Tuning a minibinder against a bacterial DUF5615 protein

The starting design was a 65-residue minibinder that laid its second strand alongside a strand of the target, a bacterial DUF5615 domain-containing protein, with its second helix resting against the same region. All structures and binding outcomes here were computed, and none was measured.

Target sequence: MQKLLIDENLSPSLIGQANDKGFVCSHVNYLGLTGRKDWELKAAILDGDWTFITNNGVDFRGPAKKPGSQGVYANISLHAGLICIDAPGGLNMESQKRLFDLVLFNLEEHATLTNQVLQVTLSPDGSVELSRYGMPASI

Starting binder: MRKLTPEERERIKEQFAEAWRQGKRDFYVSFDDDDEQLMIEGPKSLETGLAALERMLDRGEERAQ

Computed backbone of the complex, before any changes:
Amino acid sequence: MQKLLIDENLSPSLIGQANDKGFVCSHVNYLGLTGRKDWELKAAILDGDWTFITNNGVDFRGPAKKPGSQGVYANISLHAGLICIDAPGGLNMESQKRLFDLVLFNLEEHATLTNQVLQVTLSPDGSVELSRYGMPASI
Amino acid sequence: MRKLTPEERERIKEQFAEAWRQGKRDFYVSFDDDDEQLMIEGPKSLETGLAALERMLDRGEERAQ
């Protein structure tokens, strides 16, 4: 079962939602990781084998067209997956819960996220776009 | 994901349109033995859903450098 770690800008209240579906889930605030440098956060993510959830995808995944070329996950050959949430029209508690439900559904219905990105985008029209793809790119 | 032919792109768009006509408001397609997958949830119209699908397919082709 995947272990989920939620980045500091997303609500810790999402933990309950994940636990209700049987996922182990925590938040960077509860692991003493709030405000830590990228290398400290990277080490914690890898050491704990966490699937990481962030709304700052560029910082972790790098540019979407070349996932893993830059950012915290650059040069990582094995990881438990990265979930990037993007909401150009803004993200409130209601939309966080909605998007997280879709994330959890995707994780339940499909293969584990090992060496993959799950990109979740809330379109301004209210539809949600979800994509899974590899990171690092296949050689 | 490999680059899709124009025929393959049109087939995927028709799959979306057919699902929409049947009343489905979730759409799912996978490629390369599930190495890549796309899902659209809750579009307000056929036109909006097709636009989202086109953007997702375009982004997939960009990754297939």

Along the paired strands, binder Q37, M39 and E41 made backbone hydrogen bonds with target R132, L130 and V128, respectively. Binder E36 lay against target Y133, and binder Y28 against target H110. From the helix, R55 and R59 formed salt bridges with the target's E129, while R63 rested on the target's K65, P67 and Y133. Each variant was built on the baseline, meaning the best design so far, and compared with it.

The first variant carried I40V, and its predicted affinity went down. Isoleucine and valine at this strand position both only grazed target V128, but binder M56 lost its contact with target L130. Removing a methyl group may have altered how the binder's helix sat on its strand. The starting design remained the baseline.

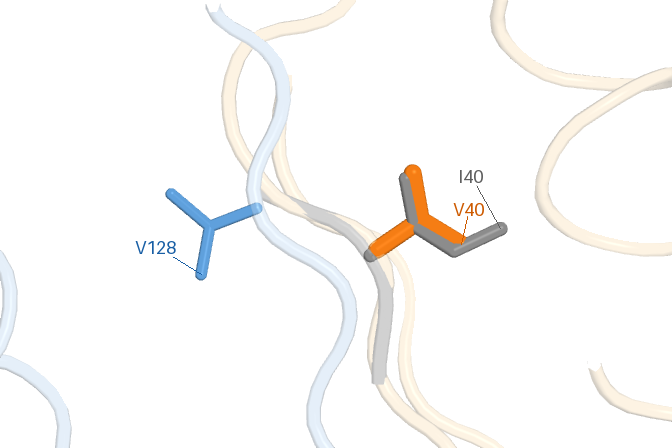
Binder mutation I40V near target V128, with the old side chain in gray, the new one in orange and target residues in blue. Dashes in these pictures mark polar contacts in a single prediction; the description keeps to bonds found in a majority of the models.

With E36V, the binder was predicted to be a much looser partner. Glutamate had lain against target Y133, whereas valine made no lasting contact, and the backbone hydrogen bond from binder D35 to target Q116 also disappeared. A short, branched side chain probably could not reach the tyrosine. E36 stayed.

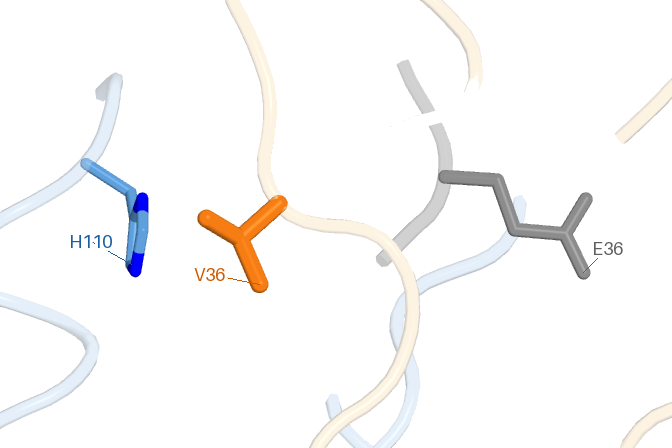
E36V and target H110, with the old binder laid onto the new pose.

Carrying M39T, the modelled complex appeared more stable than the baseline. Threonine kept methionine's backbone hydrogen bonding and packing with target L130, and binder Q37 gained a hydrogen bond to target H110. A compact residue that favors strands may have helped the pairing settle. M39T was carried forward.

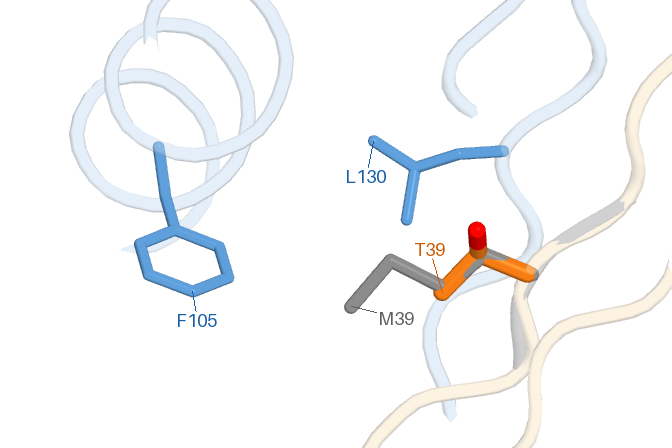
M39T beside target F105 and L130.

The T39I variant was predicted to bind less tightly. Isoleucine met target L130 as threonine had, but binder L38 lost its packing on target S131, and binder T48 traded packing for a hydrogen bond with target D125. Both residues branch at the beta carbon, so threonine's advantage more likely lay in its smaller size or its hydroxyl. T39 was retained.

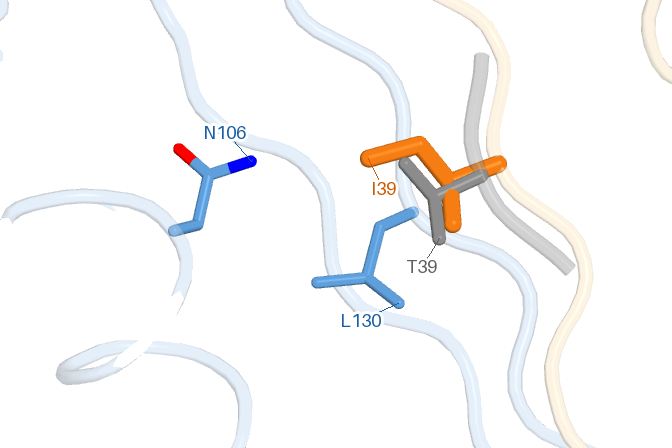
T39I beside target N106 and L130.

E41V was a computed improvement on the baseline. Glutamate's salt bridge with target R98 was gone, while the packing on target L102 and the backbone hydrogen bonding with target V128 persisted. Exposed salt bridges often contribute little, and valine plausibly suited both the strand and the nonpolar leucine better. The baseline now held M39T/E41V.

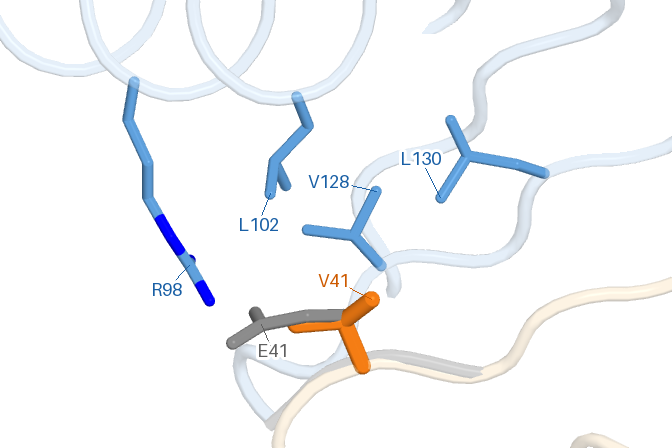
E41V among target R98, L102, V128 and L130.

As for D34S/E36Y/Q37M, the binder was expected to bind worse. Y36 reached target S131 as well as Y133, M37 kept its hold on target R132 and packed against target H110, and binder D35 gained contacts with target Y133 and G134. However, S34 lost aspartate's faint touch on target Q116, and binder L38, P43 and R63 came away from target S131, S127 and K65, respectively. Local gains may have cost fit elsewhere, but no single mutation could be blamed. None was kept.

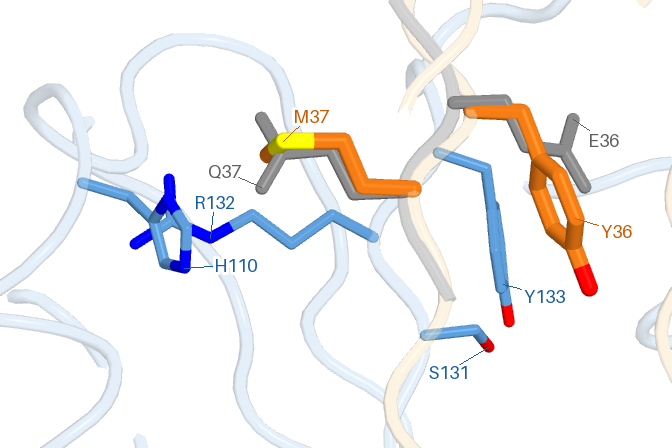
Q37M and E36Y with target H110, S131, R132 and Y133.

M56L left predicted affinity about level. Methionine had reached from the helix to target E129 and L130, whereas leucine touched only E129, suggesting that the extra reach mattered little. The baseline kept M56.

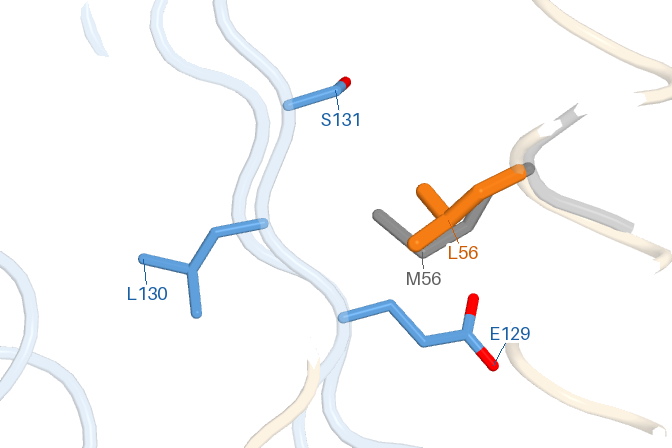
M56L facing target E129, L130 and S131.

Given I40V/P43A/T48A, the binder became a tighter partner in the prediction. V40 still only brushed target V128. Loop residue P43 and helix residue T48 had packed on target S127 and D125, respectively, and the alanines only skimmed that area. These lighter contacts did not explain the gain, although smaller residues may have eased crowding. I40V alone had been unfavorable on the starting design, so either the alanines outweighed it or its effect depended on context. All three mutations joined the baseline.

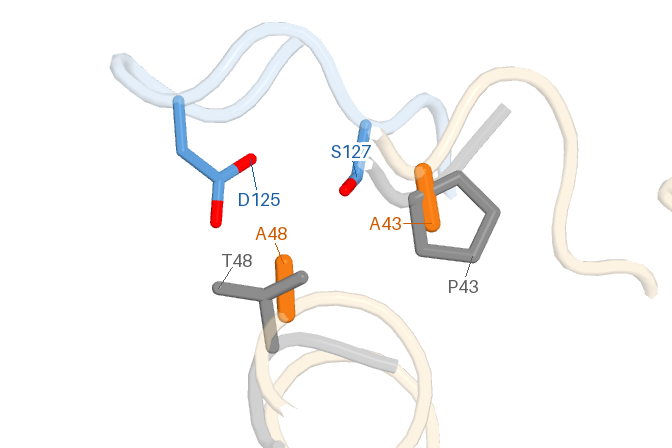
T48A and P43A near target D125 and S127.

With R63K, the modelled complex appeared far less stable. Arginine, near the end of the second helix, had lain against target K65, P67 and Y133, but the lysine variant could not be placed reliably, leaving its contacts unknown. Since lysine preserves the charge, arginine's broad, flat guanidinium group may have been what suited the proline and tyrosine rings. R63 stayed.

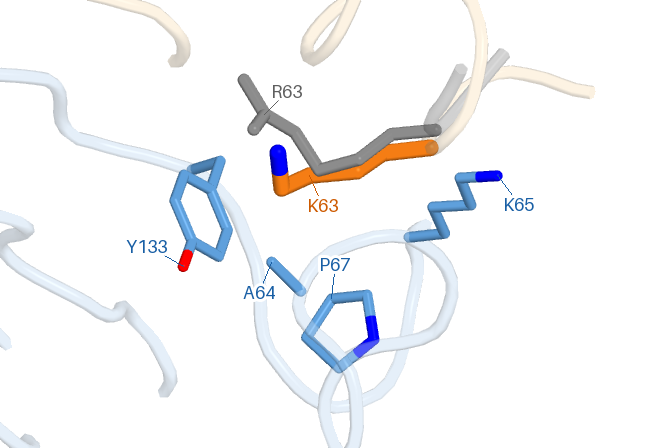
R63K with target A64, K65, P67 and Y133.

The L38Y/V40T/M56Q variant was predicted to bind far less tightly. In the baseline, L38 had packed on target S131, V40 had brushed target V128, and M56 had spanned target E129, L130 and S131. The variant had no dependable pose to compare. Adding polar groups at all these nonpolar positions may have disrupted packing within the binder or against the target, but their separate effects were unresolved. The set was discarded.

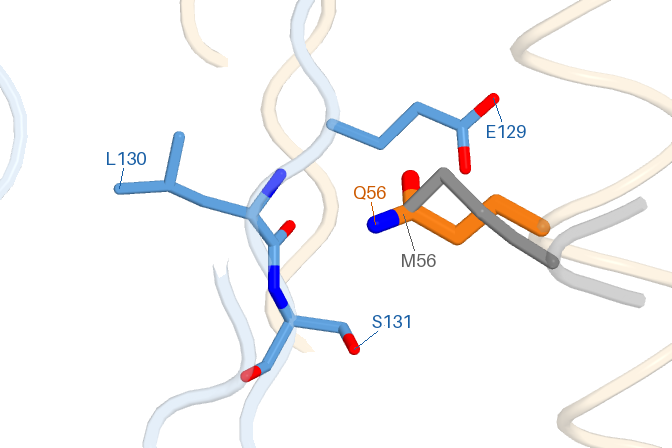
M56Q near target E129, L130 and S131.

M56L, tried on the current baseline, brought essentially no computed change. Leucine kept the contact with target E129 but gave up target L130 and S131. Binder R59 lost its salt bridge with E129, while binder R55 gained packing there. This part of the helix seemed to tolerate some rearrangement, and methionine was retained.

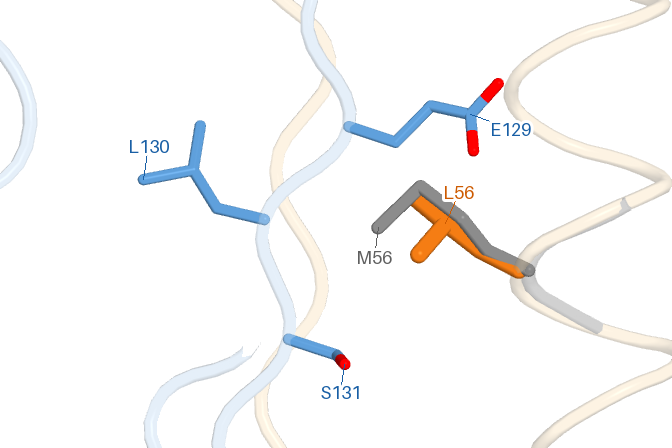
M56L alongside target E129, L130 and S131.

When E36V was revisited, the binder was expected to bind much worse. The contact with target Y133 again vanished. Binder Q37 gained packing on target H110 but lost its backbone hydrogen bonding with target R132, and binder L38 left target S131. Seen in both backgrounds, the penalty suggested that a longer side chain here helped hold down this end of the strand. E36 was kept.

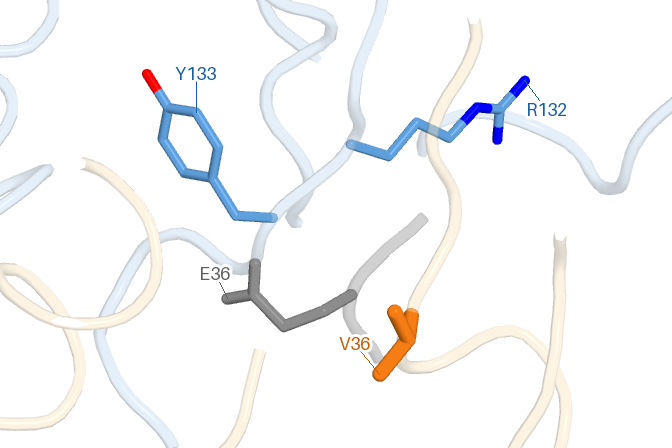
E36V near target R132 and Y133.

For Q37T, predicted affinity was roughly flat. Threonine preserved the backbone pairing with target R132 but gave up glutamine's packing on that residue and its hydrogen bond to target H110. Binder D35 gained a backbone hydrogen bond to target Q116. Either that compensated, or the glutamine side chain had contributed little. The baseline was unchanged.

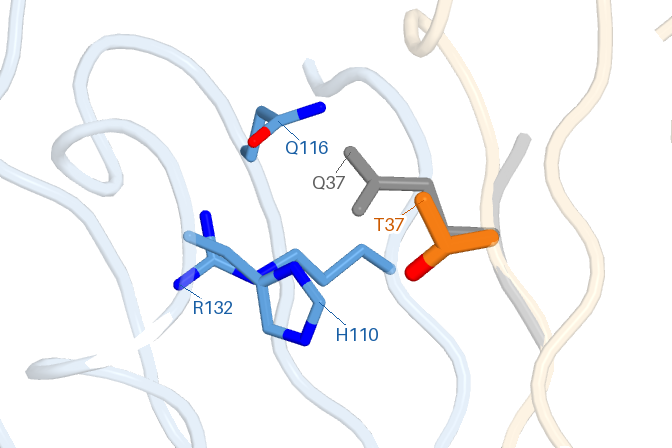
Q37T with target H110, Q116 and R132.

R63E was predicted to make the binder a much looser partner. No trustworthy pose emerged to show what replaced arginine's contacts with target K65, P67 and Y133. Glutamate might have been expected to complement K65, yet like lysine it fared badly, which pointed to arginine's shape more than to charge alone. R63 remained.

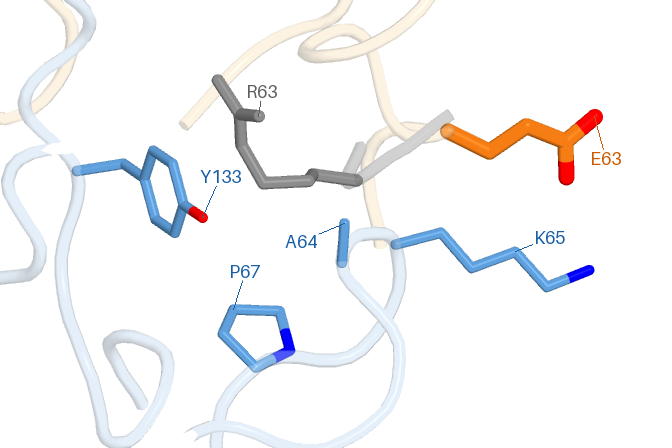
R63E with target A64, K65, P67 and Y133, the variant laid onto the earlier design's pose.

Carrying F16L/D35G/Q37T, the modelled complex appeared about as stable as the baseline. Position 16, in the first helix, had no lasting target contact with either residue. G35 made a backbone hydrogen bond to target Q116, replacing aspartate's glancing contacts there and around target R132 to S138. T37 again kept only the backbone pairing with target R132. The result echoed Q37T alone, so the other mutations apparently had little net effect. None was adopted.

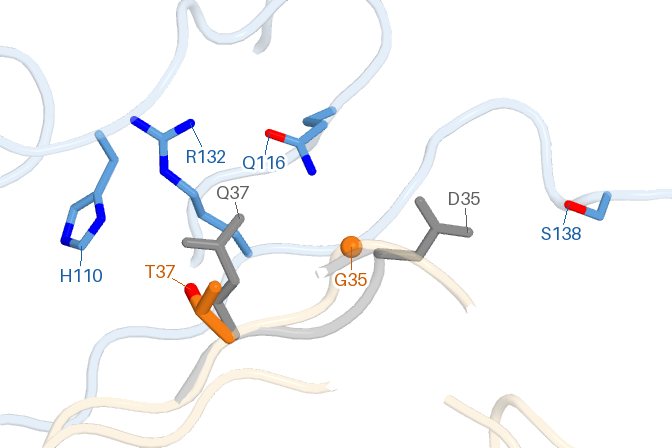
Q37T and D35G with target H110, Q116, R132 and S138.

The D35Y/A43L/A48V variant was predicted to bind less tightly. Y35 made a backbone hydrogen bond to target Q116 and packed on target Q116 and G134. L43 still only grazed target S127, and V48 lost alanine's light contacts. The binder shifted, bringing its Q37, L38 and K44 against target H110, E129 and D125, respectively. Meanwhile, L38 left target S131, binder R55 lost a hydrogen bond to target S123, and binder M56 left target E129. The added bulk may have displaced the binder, though no mutation was tested alone. The baseline stood.

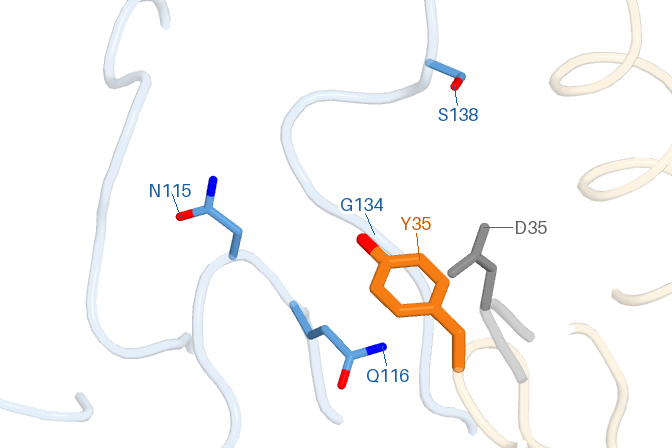
D35Y with target N115, Q116, G134 and S138.

The best design overall carried M39T/I40V/E41V/P43A/T48A. It was predicted to bind far better than the starting design, and its interface was modelled with confidence.

Final binder: MRKLTPEERERIKEQFAEAWRQGKRDFYVSFDDDDEQLTVVGAKSLEAGLAALERMLDRGEERAQ

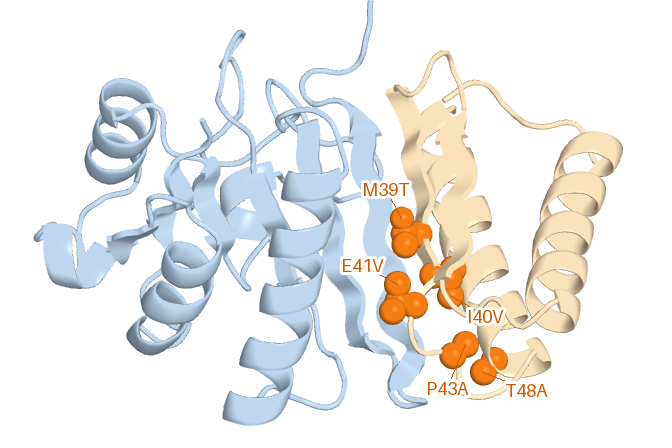
The whole final complex, with the target in pale blue, the binder in pale orange and side chains that differ from the start as orange spheres.

The predictions favored a binder whose positions 37, 39 and 41 paired through the backbone with target R132, L130 and V128. Position 37 accepted glutamine or threonine, position 39 did best with small, polar threonine, and position 41 preferred valine beside target L102 to a salt bridge with target R98. The most sensitive side chains flanked target Y133: binder position 36 favored glutamate over short valine, and position 63 favored arginine over both lysine and glutamate. On the helix, methionine or leucine served at 56, while R55 and R59, never mutated, paired with target E129.

Combined mutations gave more tentative guidance, favoring small residues at binder positions 43 and 48 and nonpolar ones at 38, 40 and 56. The predictions argued against adding bulk simply to gain contacts, and most strongly against replacing R63 or shortening E36 to valine.